Shaping a minibinder against the TipAS antibiotic-recognition domain

The starting design is a three-helix minibinder of 87 residues, and the model cannot place it on its target with any confidence. That target is a TipAS antibiotic-recognition domain-containing protein from Bacillus. Every structure and binding outcome here is a computer prediction, not a measurement.

Target sequence: MSKQELAAFSKAMHATFRKLAELRHGSPESAEAQAVIKEWYDLLNRIGTYSLEAFKGLGQLYVDDERFTKTIDAYGEGLAVFMRDAMAAYAENHAK

Starting design: MSKKEKRKKKLEKELEFLEELLEEFKEEMEGFDKSNESREELLGFAGVLMFFFQQALEVFKGEPEFREKLKKIMDEFFELADKLLEQ

The two are predicted to dock like this:
């Protein structure tokens, strides 16, 4: 991955996480939250390959490893838990 | 080259990539001036590293030698990230 691609991913990830932080006090299953989670899912799949099952597992990692939690919660306390719940809901709603 | 050797070489390249990313992150941390813009740029970089750590944890499943090396890289990264977050 080029330095330009890393910078673009970083900027997009920041914007997505800031949006999710603004929504974190509401329902993770709301249409607004799910639309932003779709942005996150699409962003990850631009530079990797994530099945819906893998995406759900990634969300669980955010809360199972306190070091990931701490870094994510820098955007807003409770964001990691909110994202875990929203990512799980996204994966379940789109599973076949 | 055997199937085992090809797989091991691929895992070594993945580990080398993560080490290179960590070194770049350390260089950015040395230039950190505590401005909100500099902090946000480093948090973005940290997110990229966490993404690749998550992938590596799955790829190295069942590979204790590589998981040990990954653990050392992750430990060093999170020590640096703690300094960033304490600011």
């Amino acid at each position: 991955m080029s330095k330009q691609e890393l910078a673009a991913f970083s900027k997009a990830m920041h914007a997505t996480f800031r949006k999710l932080a603004e929504l974190r006090h509401g329902s993770p299953e709301s249409a607004e939250a799910q639309a932003v989670i779709k942005e996150w899912y699409d962003l990850l799949n631009r530079i990797g390959t994530y099945s819906l099952e893998a995406f759900k597992g990634l969300g669980q990692l955010y809360v199972d490893d306190e070091r990931f939690t701490k870094t994510i919660d820098a955007y807003g306390e409770g964001l990691a838990v909110f994202m875990r719940d929203a990512m799980a809901a996204y994966a379940e709603n789109h599973a076949k | 080259m055997s199937k085992k050797e090809k797989r091991k070489k691929k895992l070594e390249k993945e580990l080398e990539f993560l080490e290179e990313l960590l070194e770049e992150f350390k260089e950015e941390m040395e230039g950190f001036d505590k401005s909100n813009e500099s902090r946000e740029e480093l948090l973005g970089f940290a997110g990229v590293l966490m993404f690749f750590f998550q992938q590596a944890l799955e790829v190295f499943k069942g590979e204790p030698e590589f998981r040990e090396k990954l653990k050392k890289i992750m430990d060093e990264f999170f020590e640096l990230a703690d300094k960033l977050l304490e600011q």

Each round mutates the template, meaning the best design so far, and is compared with it. Mutations always name binder residues.

Do E40->V and Q55->Y, both in helix 2, increase predicted binding, decrease it or leave it unchanged? It is about unchanged, so the template stays. V40 rests against target H14 and Y55 against target Y50, but these contacts bring no clear advantage.

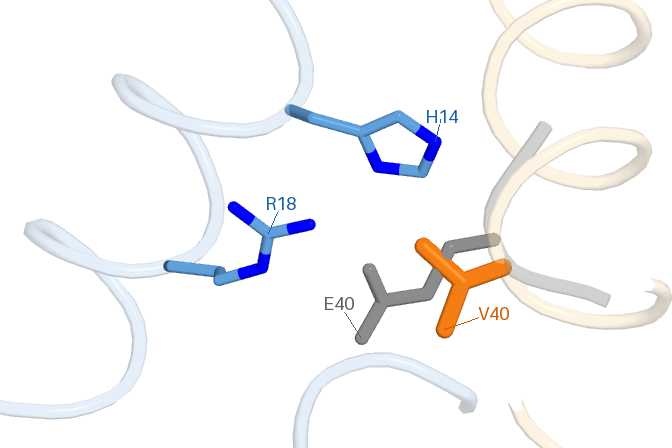
E40->V beside target H14 and R18, with the old side chain gray, the new one orange and target residues blue. These views use one predicted model apiece and draw its polar contacts as dashes; the discussion ignores those that don't recur across predictions.

True or false: D75->W with F78->T, in helix 3, favors predicted binding? False; the pair disfavors it. An acid becomes a bulky aromatic and an aromatic becomes small and polar, but neither design docks reliably, so contacts cannot explain the decline.

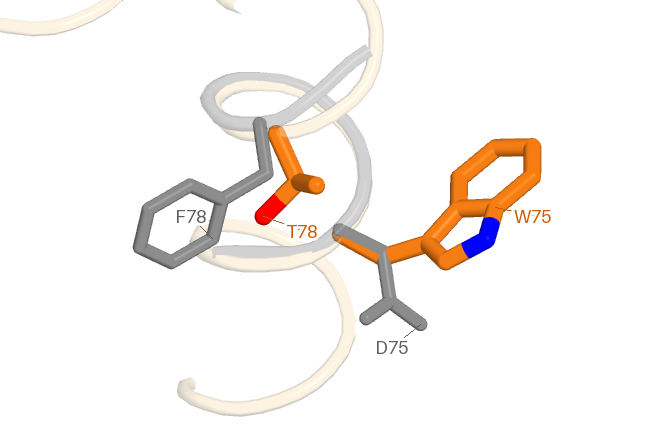
F78->T and D75->W, with the old binder laid onto the new pose and no target residue near enough to draw.

Is M50->Y, in helix 2, expected to improve, impair or maintain binding? It likely impairs it. A rigid ring may fit less readily than flexible methionine, though the placement is too uncertain to tell.

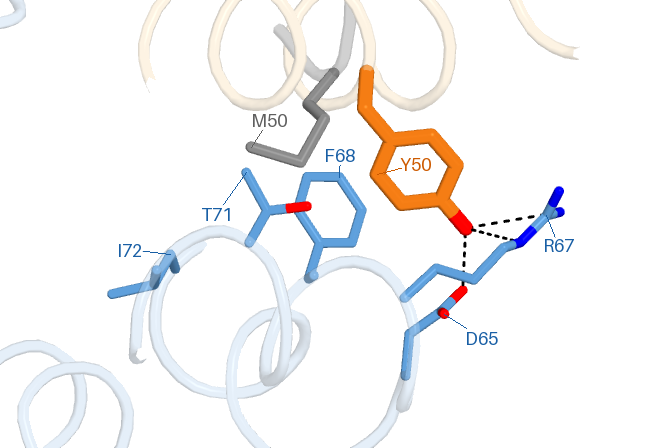
M50->Y with target D65, R67, F68, T71 and I72.

Would a variant with G44->L and V48->A be predicted to bind better or worse than the template? Neither; about the same. Adding bulk at one point on helix 2 and removing it a turn later leaves the binding position unresolved. The starting design remains the template.

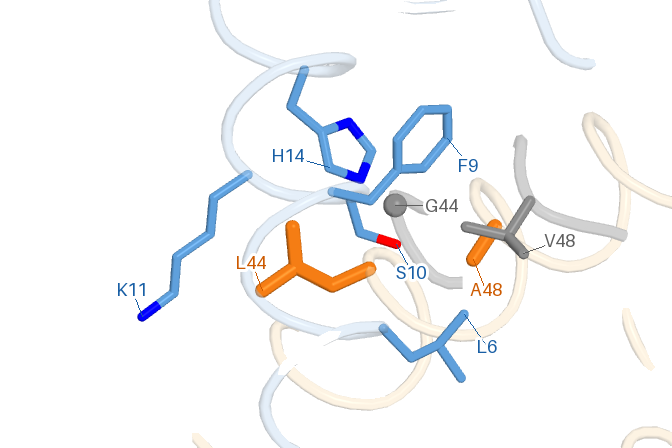
G44->L and V48->A near target L6, F9, S10, K11 and H14.

Would passing over F51->E with Q54->G mean missing a better binder? Yes; predicted binding is far better, and this becomes the template. Helix 2 now has a defined seat. E51 lies against target M13, W40 and Y62 and hydrogen bonds to Y62, while G54 just grazes target L58, L61 and F68. Glutamate plausibly supplies a polar tip for the tyrosine hydroxyl, and glycine may make room for a close approach. Since they arrive together, neither can claim the gain alone.

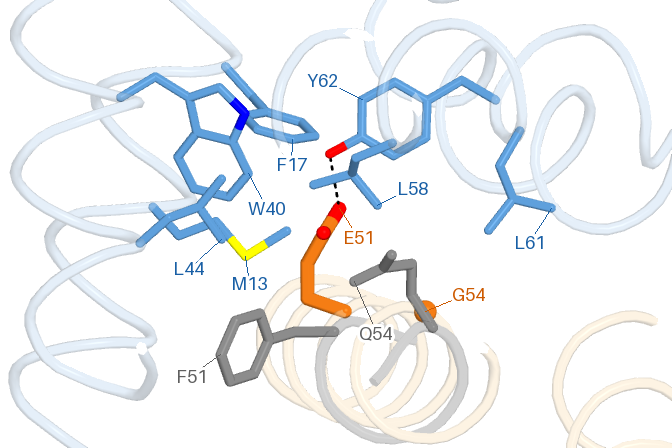
F51->E and Q54->G among target M13, F17, W40, L44, L58, L61 and Y62.

In what direction, if any, do Q55->K and M74->A move predicted binding? Sharply downward. K55 settles against target Y50, which glutamine only brushed. In helix 3, however, M74 rested on target F68, and alanine manages only a glancing contact with target R67. Losing that nonpolar packing is a plausible cost, and new contacts from binder L57 and E58 do not rescue the pair.

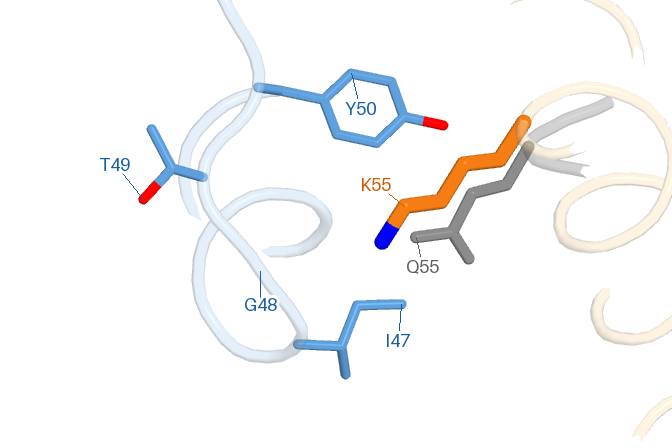
Q55->K beside target I47, G48, T49 and Y50.

Does E58->R, in helix 2, increase modelled binding, decrease it or leave it unchanged? It increases it greatly, and R58 joins the template. The glutamate had no lasting contact with the target. Arginine hydrogen bonds to the backbone of target T49, in a loop, and lies against target Y50 and A54. Its reach and its hydrogen-bond donors probably suit a backbone carbonyl that glutamate cannot engage.

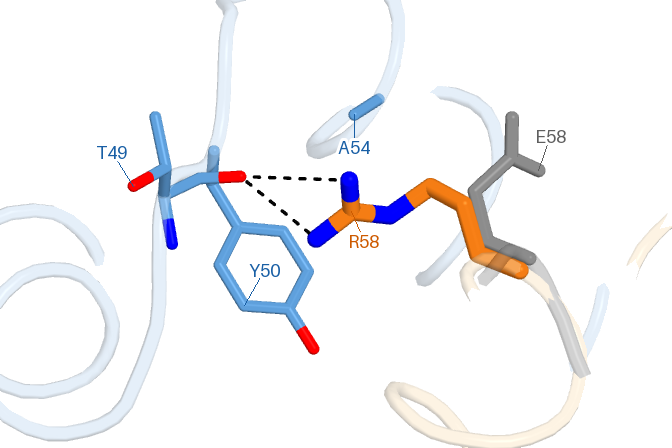
E58->R with target T49, Y50 and A54.

True or false: L43->P with E51->R favors predicted binding? False; it strongly disfavors it, and the binder loses its defined position. L43 had nestled against target A74 and Y75, and E51 had held the hydrogen bond to target Y62. Proline tends to disrupt a helix, while arginine brings extra length and opposite charge to an enclosed site. Either could be responsible.

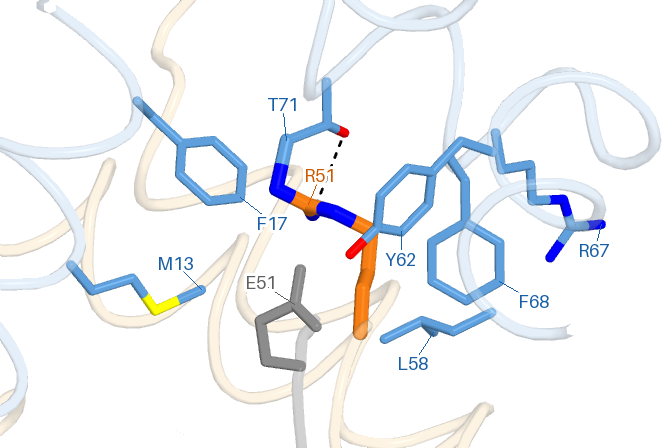
E51->R amid target M13, F17, L58, Y62, R67, F68 and T71.

Should we expect L43->W with F78->L to improve, impair or maintain binding? The pair likely impairs it severely, leaving no dependable docking. Tryptophan may crowd target A74 and Y75, where leucine fitted. Meanwhile helix 3 gives up the ring that lay against target R67 and F68. This round cannot separate the two effects.

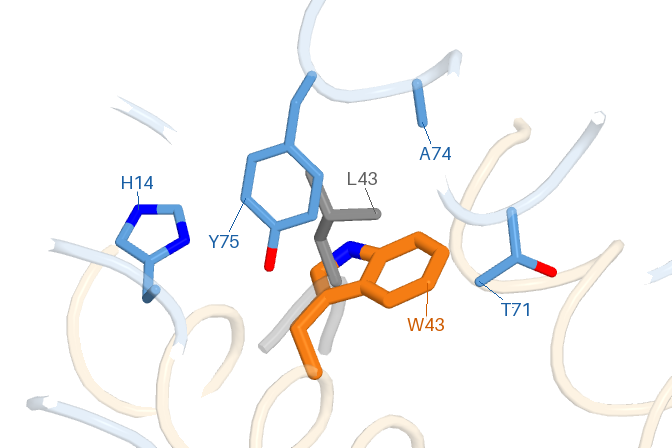
L43->W near target H14, T71, A74 and Y75.

Would the E40->I variant bind better or worse than the template? Worse, by prediction. In the template, E40 hydrogen bonds to target H14 and forms a salt bridge with target R18. Isoleucine still touches H14 but can make neither polar interaction, which probably explains the loss. Valine showed no such penalty in the first round, but it came with a second mutation and was compared with a design lacking a settled position.

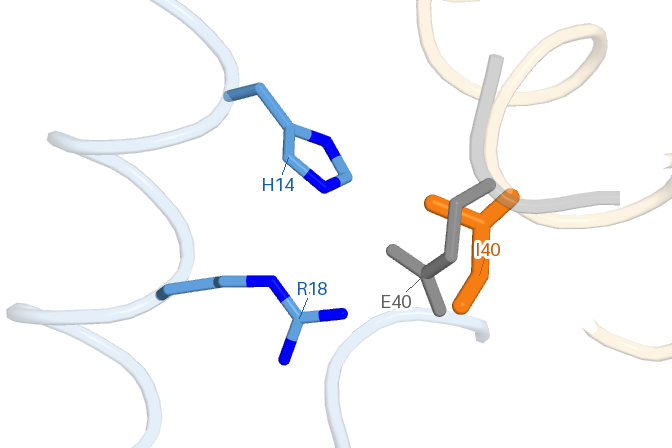
E40->I beside target H14 and R18.

Would skipping M74->F mean missing a better binder? No; predicted binding falls steeply. Like alanine before it, phenylalanine loses the contact with target F68 and only skims target R67, although binder L21 and V48 gain contacts with target L6. Being nonpolar is apparently not enough here, and methionine's slender, flexible chain may be what lets it reach F68.

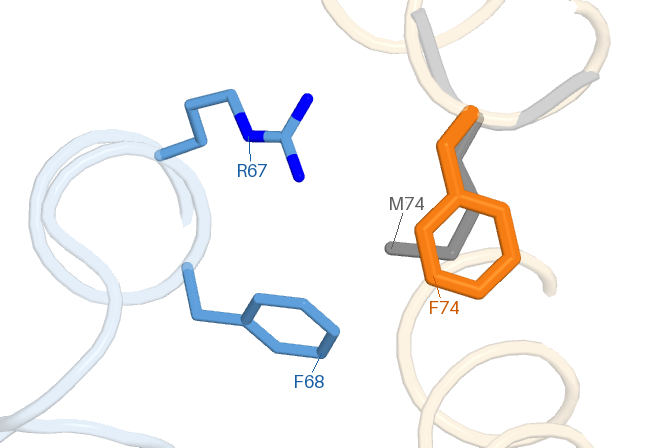
M74->F with target R67 and F68.

Which way, if at all, do R58->K and M74->D move predicted binding? Far downward, with no trustworthy placement left. Lysine keeps the positive charge but lacks the broad tip of arginine, which bonded to the backbone of target T49. Aspartate puts a short, charged group where methionine met target F68. The earlier losses make position 74 a suspect, but lysine's share is unknown.

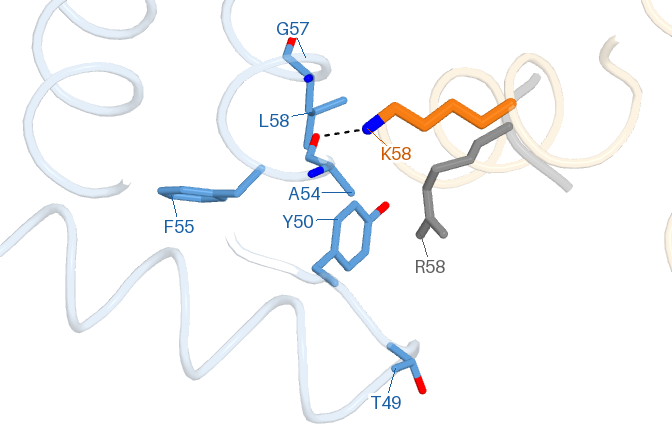
R58->K near target T49, Y50, A54, F55, G57 and L58.

Is modelled binding increased, decreased or unchanged by E40->D with V48->F? Decreased. Aspartate retains the charge but is one carbon shorter, and it only brushes target H14 and R18, losing the hydrogen bond and salt bridge. F48 adds target L6 to valine's contacts with target F9 and S10. Elsewhere, binder F52 comes off target M1 and binder R58 off target Y50. Short reach at 40, excess bulk at 48, or both could account for this.

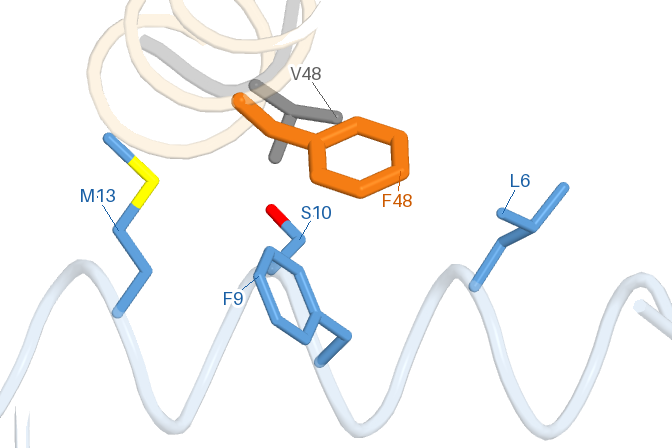
V48->F against target L6, F9, S10 and M13.

True or false: E51->Q with Q55->K favors predicted binding? False; it is essentially unaffected, and the template stays. Q51 keeps the hydrogen bond to target Y62 and the packing against target M13 and W40, adding target L44. This suggests that shape and hydrogen bonding matter more here than charge. K55 only skims the target loop around G48, much as glutamine did. Its tolerance here points toward M74->A as the cause of their earlier joint decline.

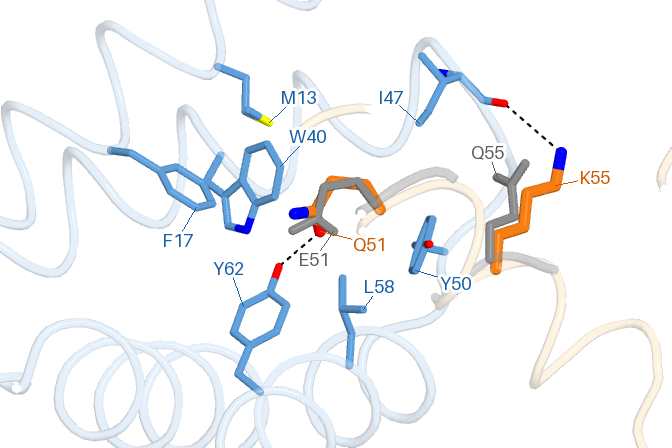
E51->Q and Q55->K with target M13, F17, W40, I47, Y50, L58 and Y62.

Is F78->L by itself likely to improve, impair or maintain binding? It likely impairs it severely, and the model can no longer seat the binder reliably. Phenylalanine's flat ring lay against target R67 and F68, a surface that branched leucine presumably covers poorly. This mutation alone is enough for a large loss, so its earlier pairing tells us little about L43->W.

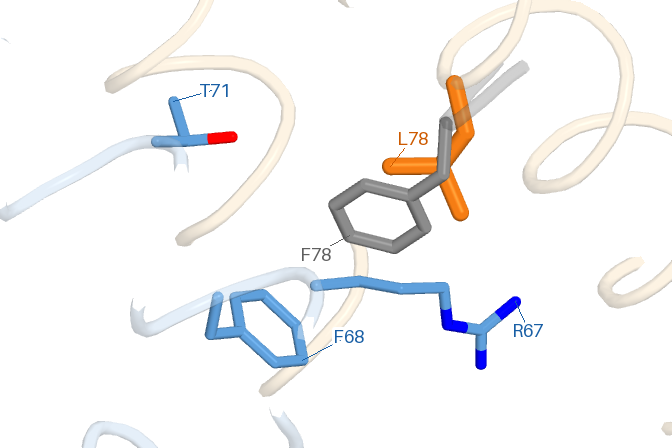
F78->L beside target R67, F68 and T71.

Would a variant with G47->A and V48->L bind better or worse than the template? Better, the model predicts, and both are carried forward. G47 hardly reached target M13, whereas alanine's methyl group rests on target F17. L48 keeps valine's contacts with target F9 and S10 and adds L6 and M13. Binder L21 and E40 also gain packing, and the backbone of binder F45 hydrogen bonds to target S10. Modest enlargements seem to fill this surface well, and both residues favor a helix, but the credit belongs to the pair.

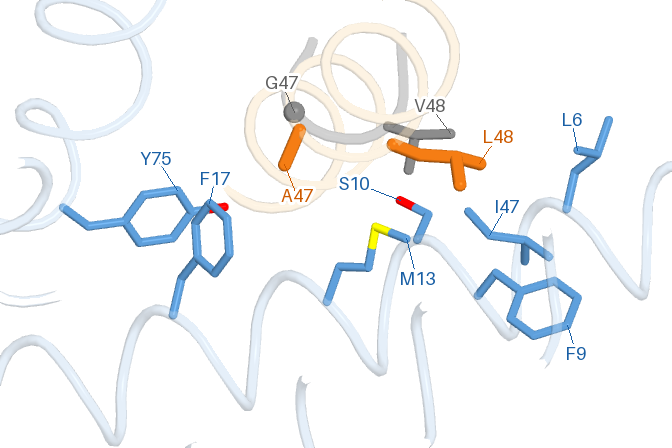
G47->A and V48->L among target L6, F9, S10, M13, F17, I47 and Y75.

Would leaving out E24->V, in helix 1, mean missing a better binder? No; predicted binding is about the same, so the template stays. E24 forms a salt bridge with target K3, while valine makes no consistent contact. That bridge probably contributes little, as is common for charge pairs exposed to water.

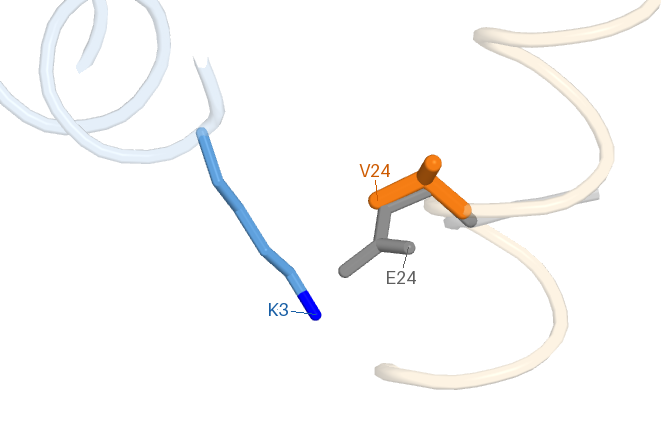
E24->V near target K3.

The best design overall carries G47->A, V48->L, F51->E, Q54->G and E58->R. It is predicted to bind far better than the start, with a confidently modelled interface.

Final design: MSKKEKRKKKLEKELEFLEELLEEFKEEMEGFDKSNESREELLGFAALLMEFFGQALRVFKGEPEFREKLKKIMDEFFELADKLLEQ

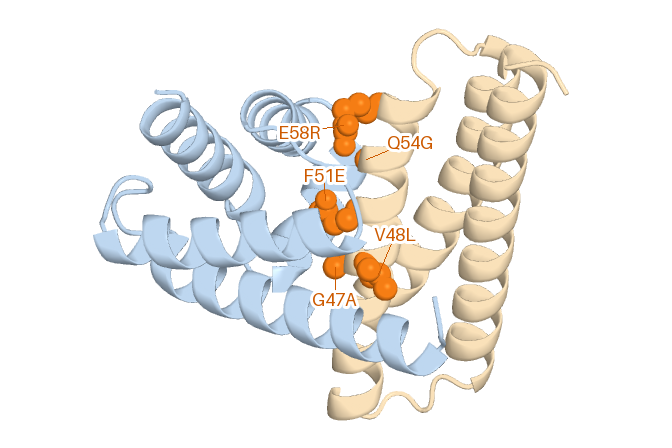
The whole final complex, with the target pale blue, the binder pale orange and side chains that differ from the start as orange spheres.

So what does this target want? The predictions favor a closely fitted helix 2. At binder position 51, they favor glutamate or glutamine, able to hydrogen bond to target Y62, alongside glycine at 54. They favor alanine at 47 against target F17, together with leucine at 48 against target L6, F9, S10 and M13. Binder L43 and M50 extend the nonpolar packing. At either end, the preference is for long polar side chains: glutamate at 40 near target H14 and R18, and arginine at 58 for the backbone of target T49. On helix 3, methionine at 74 and phenylalanine at 78 are favored against target F68.

The predictions argue against isoleucine at 40, tyrosine at 50, phenylalanine at 74 and leucine at 78. Proline at 43, arginine at 51, aspartate at 40 and small residues at 74 are also suspect, though tested only in pairs. Positions 24 and 55 appear more forgiving.